Substitutions in a nanobody against an HxlR family transcriptional regulator, step by step

Target, an HxlR family transcriptional regulator from Sphingobacterium sp. Ag1 (possibly one domain of it): MVSDFLFVLNGKWKLPILISLRFENKRFSEISKSIPGITERMLSKELRFLELNNLIKRTIYGNYPVRIEYEITEHGKTLDLVLLELKKWAQKHGEILFDSDC

Starting nanobody, with both chains numbered sequentially as shown: QVKLQESGGGLVQPGESLTLSCAVSVRSESISFMGWYRQAPGKQREMVASIDDYGTIKYLDSVKGRFTVSRDNTKNTVKLQMNSLKPEDTAIYYCNALVMEGGENIDYWGQGTQVTVSS

Folding the sequences together gives this model.
């Protein structure tokens, strides 16, 4: 259902996070820095939500050095064209409405 | 300053048990992952047991059923109960923690504690 899909991607942060991961940001700090205004607490919550919905995965690489990385799943990648077109539309929309501060 | 301190290593006979303990000096910062690693002479460091902030526990296949990892979040301590020790478990055992500091997971390591199981 399209409505179920939109429910999973609703809110302020989920789409920016997915877009950030498509620009090869992998670590928590990289994702956080790419999204103005997101807090550490909110990013942690949203990453967990996206993981539970199988749109991203968290991998702990146990080799030295130990690190945590996030990436889009194969299921999440099925959104690639949708995310790209949304980003393009949002950029054009923002340019049109920039002086009105939507 | 984050510091990790291992304790509990030593020399034992095959079939005996040891408990390793690692204290992590953080206040209330999030510890995203804690693990026990070991390195035998001439071998690469390998993960033995781990527990993350979701509660997921993993073990090296050769220690499953013999080793148990546990975490005490109130004391920021991770323990490794090692039962039925074998000579092949001889190694330096290292504690590792990933600590979330300022939005970044930073890995910290202890100095290591020797475990020797006589043959």
């Amino acid at each position: 259902m399209v409505s179920d899909f939109l429910f999973v991607l609703n809110g302020k942060w989920k789409l920016p996070i997915l877009i950030s991961l498509r620009f090869e940001n992998k670590r928590f700090s990289e994702i956080s820095k790419s999204i103005p205004g997101i807090t550490e607490r909110m990013l942690s919550k949203e990453l967990r939500f996206l993981e539970l919905n199988n749109l991203i995965k968290r991998t702990i690489y146990g080799n030295y050095p130990v690190r945590i990385e996030y990436e889009i799943t194969e299921h999440g990648k099925t959104l690639d064209l949708v995310l790209l077109e949304l980003k393009k539309w949002a950029q054009k929309h923002g340019e049109i409405l920039f002086d009105s501060d939507c | 300053q984050v510091k990790l301190q291992e304790s509990g290593g030593g020399l034992v006979q095959p079939g005996e048990s040891l408990t390793l303990s690692c204290a992590v000096s953080v206040r209330s910062e999030s510890i995203s992952f804690m693990g026990w690693y070991r390195q035998a002479p001439g071998k690469q460091r390998e993960m033995v047991a781990s527990i993350d902030d979701y509660g997921t526990i993993k073990y090296l296949d050769s220690v499953k059923g013999r080793f148990t990892v546990s975490r005490d979040n109130t004391k920021n301590t991770v323990k490794l109960q090692m039962n039925s020790l074998k000579p092949e478990d001889t190694a330096i055992y290292y504690c590792n923690a990933l600590v979330m500091e300022g939005g970044e997971n930073i890995d910290y390591w202890g100095q290591g504690t020797q475990v020797t199981v006589s043959s």

The structures and every verdict on binding below are computed predictions that rest on modelled interfaces, not laboratory measurements.

1. The first step combined Asp53Tyr in CDR2 with Gly103Lys in CDR3, and the predicted effect was strongly negative, so the starting design remained the best design so far. Asp53 had formed a salt bridge with the target's Arg58. Gly103 had used its backbone to hydrogen-bond with the Ser29 backbone and with Glu40. The model could not place the variant reliably, so its new contacts can't be read. Replacing an acid that faces an arginine probably hurt, but the two substitutions were not separated.

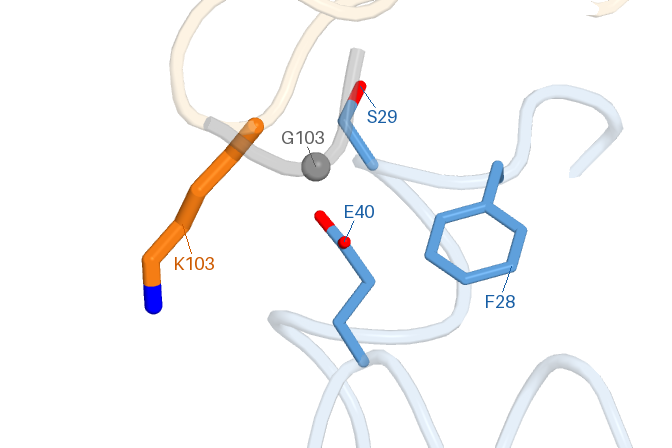
Binder substitution Gly103Lys, with the old side chain in gray, the new one in orange and target residues Phe28, Ser29 and Glu40 in blue; the variant is laid onto the earlier design's pose. Here and below, any dashes link polar atoms that lie close in one sampled model; the text counts only contacts that most of the models share.

2. Three neighbouring CDR3 substitutions came next: Gly102Asp, Glu104Thr and Asn105Ser. Together they scored far below the best design so far in the predictions, and none was kept. Before the change, Glu104 packed against the target's Ser29, while Gly102 and Asn105 only grazed Glu40 and Ile68. No trustworthy placement came out for the variant. One likely problem is that Asp102 would put a negative charge near the target's own Glu40, though the blame can't be divided among the three.

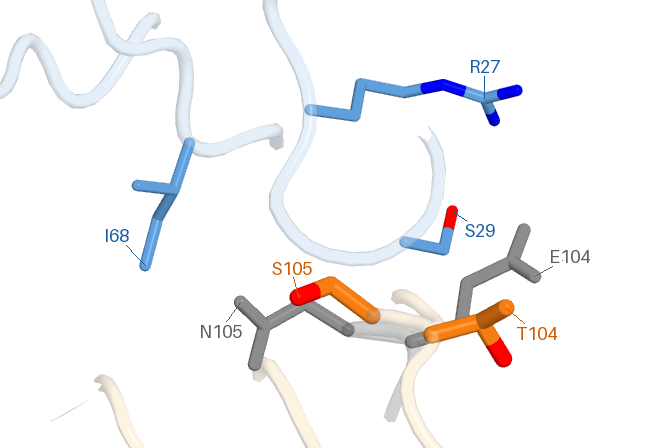
Binder substitutions Asn105Ser and Glu104Thr near target residues Arg27, Ser29 and Ile68, with the variant laid onto the earlier design's pose.

3. Asp52Tyr, a single substitution in CDR2, had a strongly negative predicted effect and was dropped. Asp52 had made a salt bridge with the target's Arg58 and also rested against Ile60. Tyrosine is larger and has no negative charge to offer Arg58, which is the likeliest reason for the fall. The model gave no dependable position for Tyr52, so what it would touch instead is unknown.

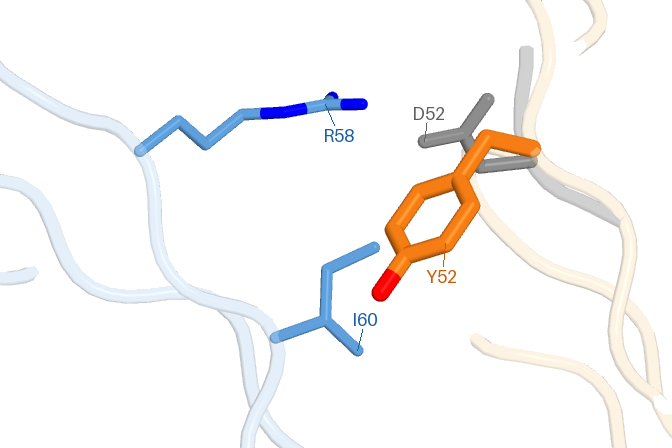
Binder substitution Asp52Tyr beside target residues Arg58 and Ile60, with the variant laid onto the earlier design's pose.

4. In CDR3, Met100Ile scored below the best design so far, a plain drop in the prediction though not among the severe ones, and Met100 stayed. The methionine had packed against the target's Phe28. Isoleucine is also hydrophobic, but it is shorter and branched close to the backbone, so it may fill the space beside Phe28 less well. That remains a guess, because the variant's pose was too uncertain to show its contacts.

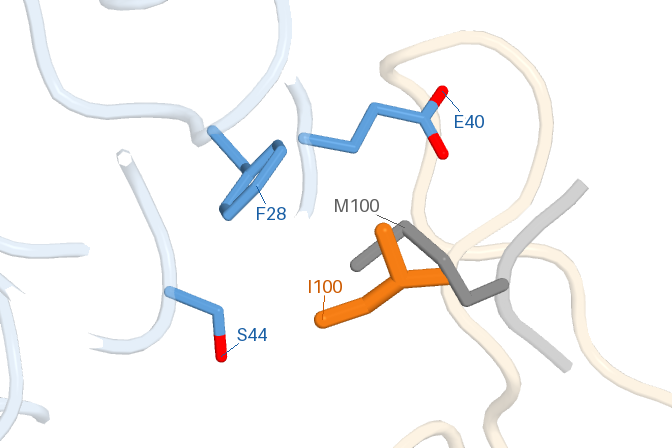
Binder substitution Met100Ile, with target residues Phe28, Glu40 and Ser44.

5. Tyr54His in CDR2 made almost no difference to the prediction: the variant scored level with the best design so far and was not carried forward. Tyr54 had packed on the target's Arg48, Glu51 and Arg58 and hydrogen-bonded to Glu51. His54 kept the packing on both arginines and gained hydrogen bonds to them, but it lost Glu51. The new polar contacts probably offset the lost ones.

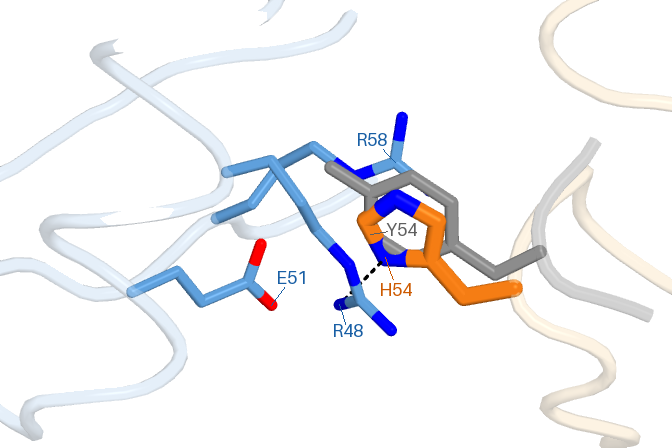
Binder substitution Tyr54His, with target residues Arg48, Glu51 and Arg58.

6. This step paired Phe33Tyr in CDR1 with Glu104Asp in CDR3. The predicted effect was positive, and both substitutions were carried forward. Tyr33 packed on the target's Ile60 and Val66 just as Phe33 had. The contacts changed more at position 104. Glu104 had only packed on Ser29, whereas Asp104 formed a salt bridge with Arg27, hydrogen-bonded to Ser29 and its backbone, and packed on Arg27, Phe28 and Ser29. Next to it, Asn105 gained a backbone hydrogen bond to Arg27 and packing on Ile68, while Gly103 lost its backbone hydrogen bond with Ser29. The shorter acid seems to suit this spot better, but the pair was never split, so Tyr33 may share the credit.

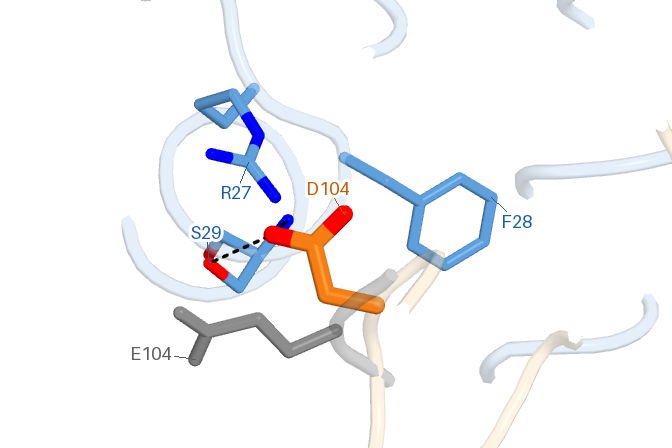
Binder substitution Glu104Asp, with target residues Arg27, Phe28 and Ser29.

7. Tyr33Asn in CDR1 was combined with Asp104Glu and Asp107Ser in CDR3, and the result scored far below the best design so far in the predictions. All three were discarded. Asn33 still touched the target's Ile60 but no longer Val66. Glu104 kept a hydrogen bond to Ser29 and some packing there, but lost the salt bridge with Arg27, and the Asn105 backbone hydrogen bond to Arg27 went too. Ser107 only brushed Val66, which Asp107 had packed against. The loss of the charge pairing with Arg27 is a reasonable suspect, but this step alone can't rank the three changes.

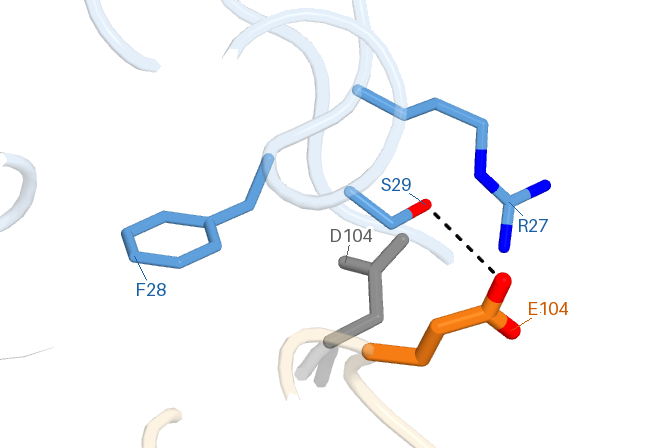
Binder substitution Asp104Glu, with target residues Arg27, Phe28 and Ser29.

8. With Tyr33Thr tried alone, the predicted effect was strongly negative, and Tyr33 was retained. The tyrosine ring had packed on the target's Ile60 and Val66. Threonine is much smaller and has no ring, so it probably leaves those two hydrophobic side chains poorly covered. The variant was not placed with enough confidence to check this.

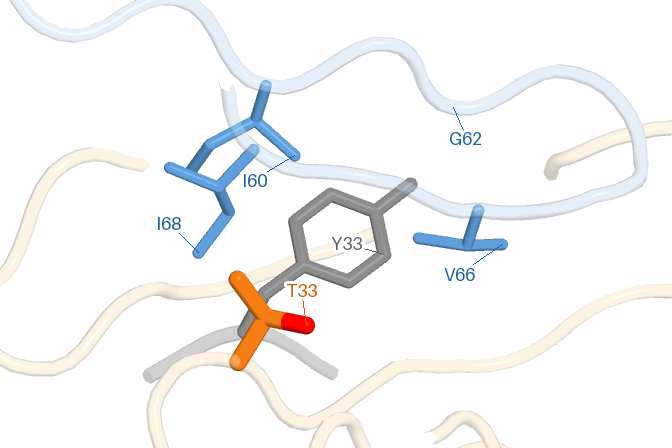
Binder substitution Tyr33Thr, with target residues Ile60, Gly62, Val66 and Ile68.

9. The same CDR1 position was then changed by Tyr33Val, which scored plainly below the best design so far in the predictions and was rejected. Val33 held on to the target's Ile60 and reached Ile68, but gave up Val66. Other contacts went as well: the Tyr37 hydrogen bond to the Gly62 backbone, and the packing of Asp104 on Arg27 and Phe28. Valine is hydrophobic but small, so the likely shortfall is the area a ring would cover.

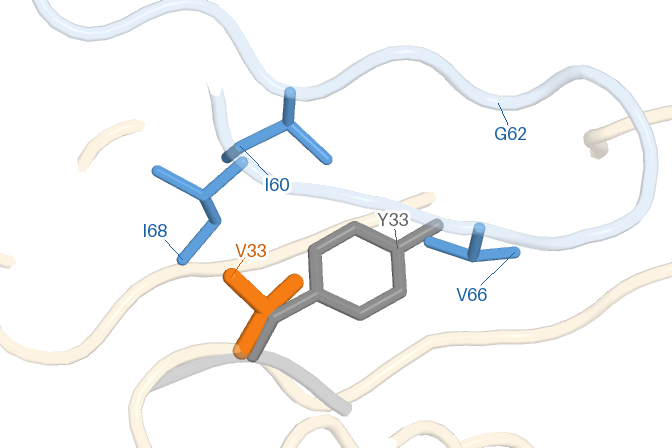
Binder substitution Tyr33Val, with target residues Ile60, Gly62, Val66 and Ile68.

10. Asp107Ser, near the end of CDR3, was now tested by itself. Its predicted effect was positive, and Ser107 joined the best design so far. This happened although contacts were lost: Asp107 had packed on the target's Val66, Ser107 scarcely reached it, and Trp109 let go of Tyr64. A charged side chain is a poor partner for valine, so removing the charge may have been worth more than the contact. The result also implies that the failure in step 7 came from Asn33, Glu104 or both, not from Ser107.

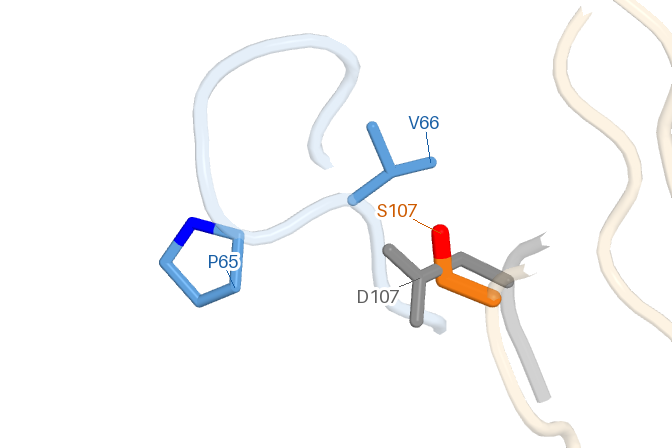
Binder substitution Asp107Ser, with target residues Pro65 and Val66.

11. Leu98Tyr and Ser107Ala, both in CDR3, were introduced together. The prediction put the pair far below the best design so far, so Leu98 and Ser107 remained. Leu98 had packed on the target's Val66, Arg67 and Ile68, while Ser107 hardly touched Val66. The bulkier, more polar tyrosine may not fit where leucine did, but the model offered no reliable pose, and Ala107 was not tested apart from Tyr98.

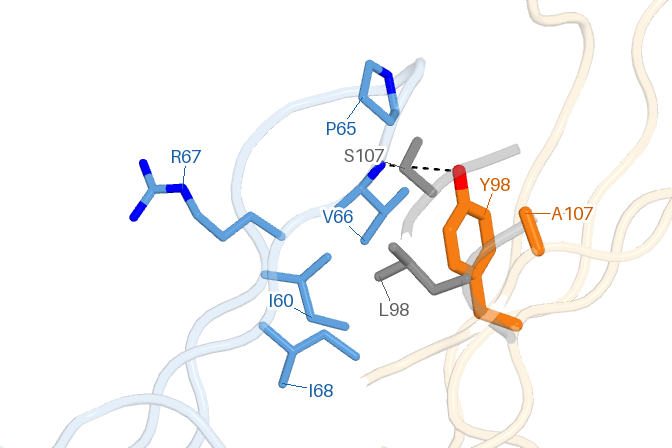
Binder substitutions Leu98Tyr and Ser107Ala, with target residues Ile60, Pro65, Val66, Arg67 and Ile68.

12. Back in CDR2, Tyr54Arg was predicted to be neutral, scoring about even with the best design so far, and Tyr54 was kept. Arg54 formed a salt bridge with the target's Glu51 and still packed on Arg48 and Arg58. It also set a positive charge close to those two arginines, and the Asp52 salt bridge with Arg58 disappeared. Attraction to Glu51 and repulsion from the arginines probably came close to cancelling.

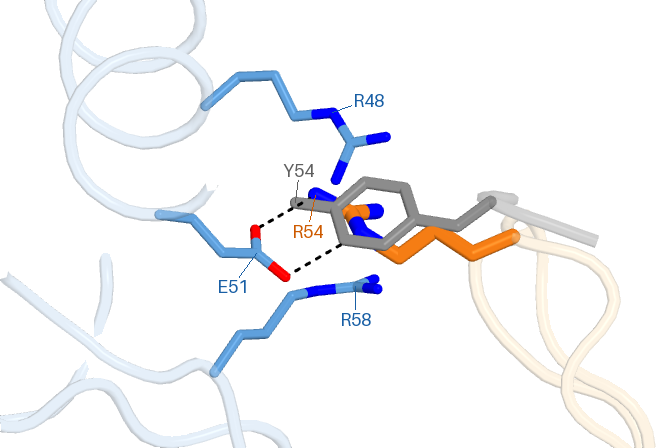
Binder substitution Tyr54Arg, with target residues Arg48, Glu51 and Arg58.

13. Ser32Thr in CDR1 is a small change, yet its predicted effect was plainly negative, and Ser32 stayed. Ser32 had only skimmed the target's Arg58 and Ile68, while Thr32 packed on Ile68. Elsewhere, Arg45 and Trp109 gained packing on Tyr64, but Asn96 lost Val66, Leu98 lost Arg67 and Asp104 lost its packing on Arg27. Those losses may outweigh the gains, though the contacts don't show why one extra methyl group would cause them.

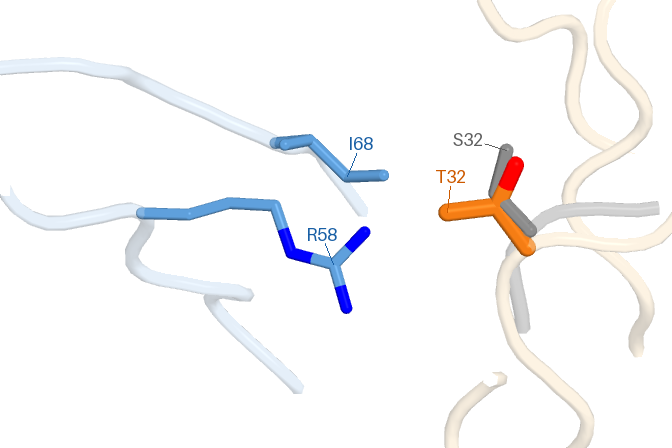
Binder substitution Ser32Thr, with target residues Arg58 and Ile68.

14. Three substitutions were combined here: Tyr33Phe in CDR1, Tyr54Arg in CDR2 and Asn105Glu in CDR3. The variant scored far below the best design so far in the predictions, and none was adopted. Phe33 kept the packing on the target's Ile60 and Val66, and Arg54 again paired with Glu51 while crowding Arg48 and Arg58. Glu105 still packed on Ile68 but lost the backbone hydrogen bond to Arg27. Asp104 lost its packing on Arg27 and Phe28 and its hydrogen bond to the Ser29 backbone. The weakened contacts around Arg27 are the likeliest cause, though this combination doesn't prove it.

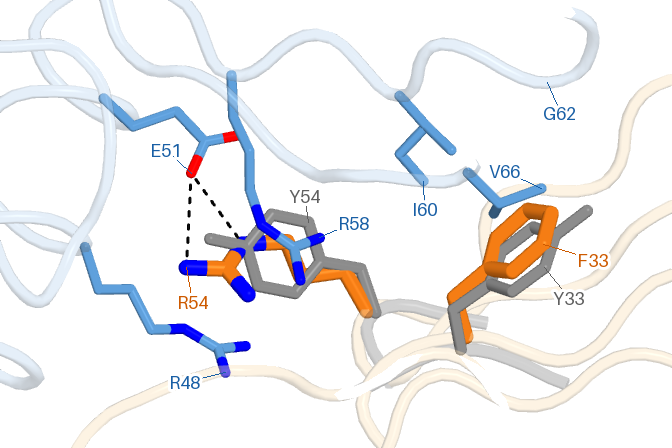
Binder substitutions Tyr54Arg and Tyr33Phe, with target residues Arg48, Glu51, Arg58, Ile60, Gly62 and Val66.

15. Tyr54Arg and Asn105Glu were then paired, with Tyr33 left in place. The predicted effect was again strongly negative, and both were dropped. Arg54 behaved as it had in step 12. Glu105 lacked the backbone hydrogen bond to the target's Arg27, Asp104 lost its packing on Arg27 and Phe28, and Asn96 lost Val66, while Trp109 gained Tyr64. Since Tyr54Arg alone had been neutral, the drop can be traced to Glu105, at least when Arg54 is present. Its negative charge might have been expected to suit Arg27, so charge alone doesn't explain the result.

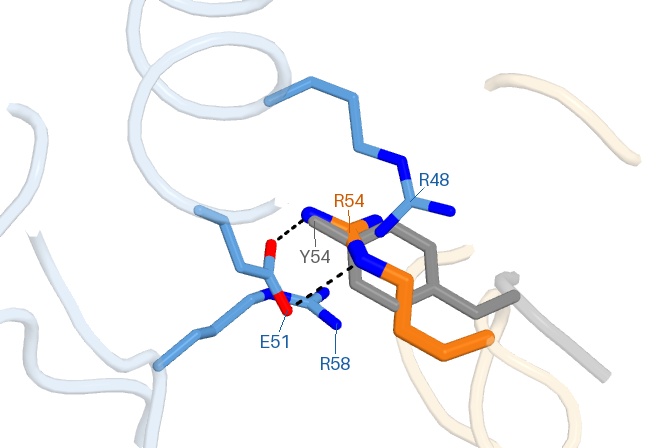
Binder substitution Tyr54Arg, with target residues Arg48, Glu51 and Arg58.

16. Asp53Ile in CDR2, made alone, scored far below the best design so far in the predictions, and Asp53 was kept. Its salt bridge with the target's Arg58 was the contact at stake. Isoleucine has no charge and can't replace that bridge, which probably accounts for the fall. The variant's own contacts could not be modelled with confidence.

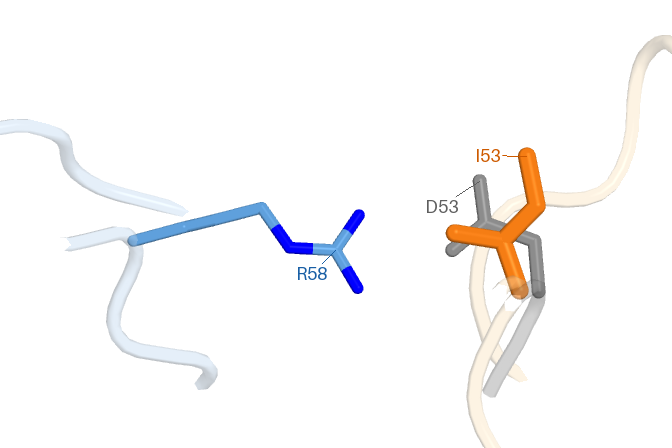
Binder substitution Asp53Ile beside target residue Arg58, with the variant laid onto the earlier design's pose.

17. Tyr33Asn in CDR1 was joined by Asp52Asn in CDR2, and the predicted effect was strongly negative, so neither was retained. Tyr33 had packed on the target's Ile60 and Val66, while Asp52 had bridged to Arg58 and rested on Ile60. Asparagine is close to aspartate in size but uncharged, so the lost attraction to Arg58 probably mattered. The lost ring at 33 could matter as much, and with no dependable pose the two can't be told apart.

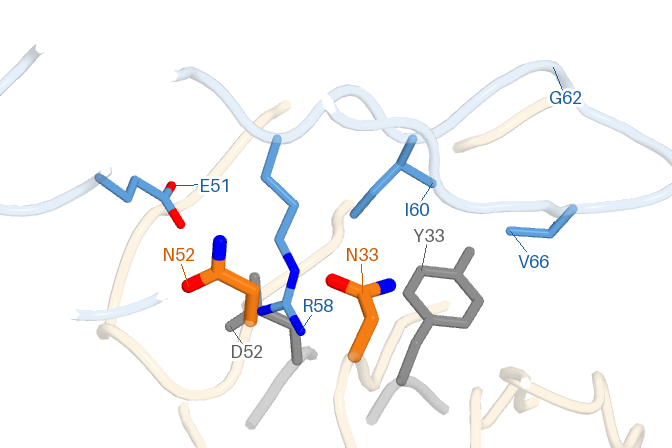
Binder substitutions Tyr33Asn and Asp52Asn, with target residues Glu51, Arg58, Ile60, Gly62 and Val66.

18. Ser32Lys in CDR1 was combined with Met100Phe and Gly102Arg in CDR3. The trio scored above the best design so far in the predictions, and all three were carried forward. Lys32 packed on the target's Ile68, which Ser32 had only skimmed. Phe100 kept the packing on Phe28 and added Glu40, while Arg102 still made only slight contact with Glu40. Tyr54 gained a hydrogen bond to Arg48, and Asp104 lost its packing on Phe28. An aromatic ring beside Phe28 is a plausible source of the gain, but the three were not tested separately.

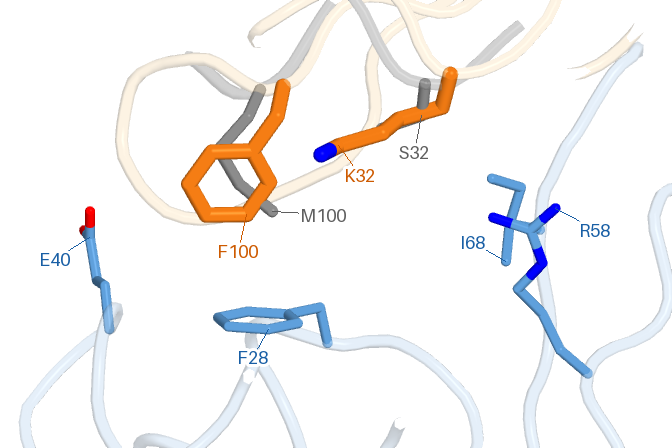
Binder substitutions Met100Phe and Ser32Lys, with target residues Phe28, Glu40, Arg58 and Ile68.

The design from step 18 was the best overall. It differs from the start by Ser32Lys, Phe33Tyr, Met100Phe, Gly102Arg, Glu104Asp and Asp107Ser. It is predicted to bind far better than the start, with moderate confidence in the modelled interface.

Final nanobody: QVKLQESGGGLVQPGESLTLSCAVSVRSESIKYMGWYRQAPGKQREMVASIDDYGTIKYLDSVKGRFTVSRDNTKNTVKLQMNSLKPEDTAIYYCNALVFERGDNISYWGQGTQVTVSS

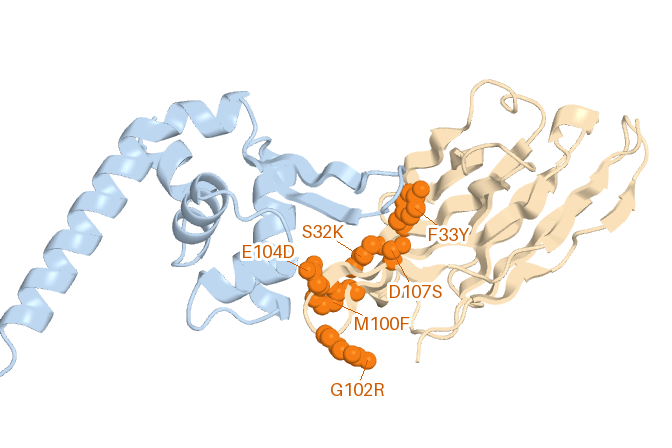
The whole final complex, with the target in pale blue, the binder in pale orange and the side chains that differ from the start as orange spheres.

What this target wants, as far as the predictions go, is acids for its arginines and hydrophobic bulk for its strand. Aspartate is favored at binder positions 52 and 53, facing Arg58: Asp52Tyr and Asp53Ile each failed badly alone. At 104, aspartate facing Arg27 looks better than glutamate, though it was never tested alone. Position 33 favors an aromatic ring over Ile60 and Val66. Threonine and valine both fell short there, and asparagine appeared only in failed combinations, while the choice between phenylalanine and tyrosine is unsettled.

Leucine at 98 and a large hydrophobic side chain at 100 also look worth keeping. Isoleucine was worse than methionine at 100, and phenylalanine came in with a successful trio. Position 54 is tolerant, since histidine and arginine both matched tyrosine. Asn105 is best left alone, and serine is preferred to aspartate at 107. At 32, threonine hurt, while lysine was accepted only in company. The predictions advise against removing the acids that face Arg58, shrinking the side chain at 33, or adding a negative charge at 102 near Glu40, though that last warning rests on a combined step.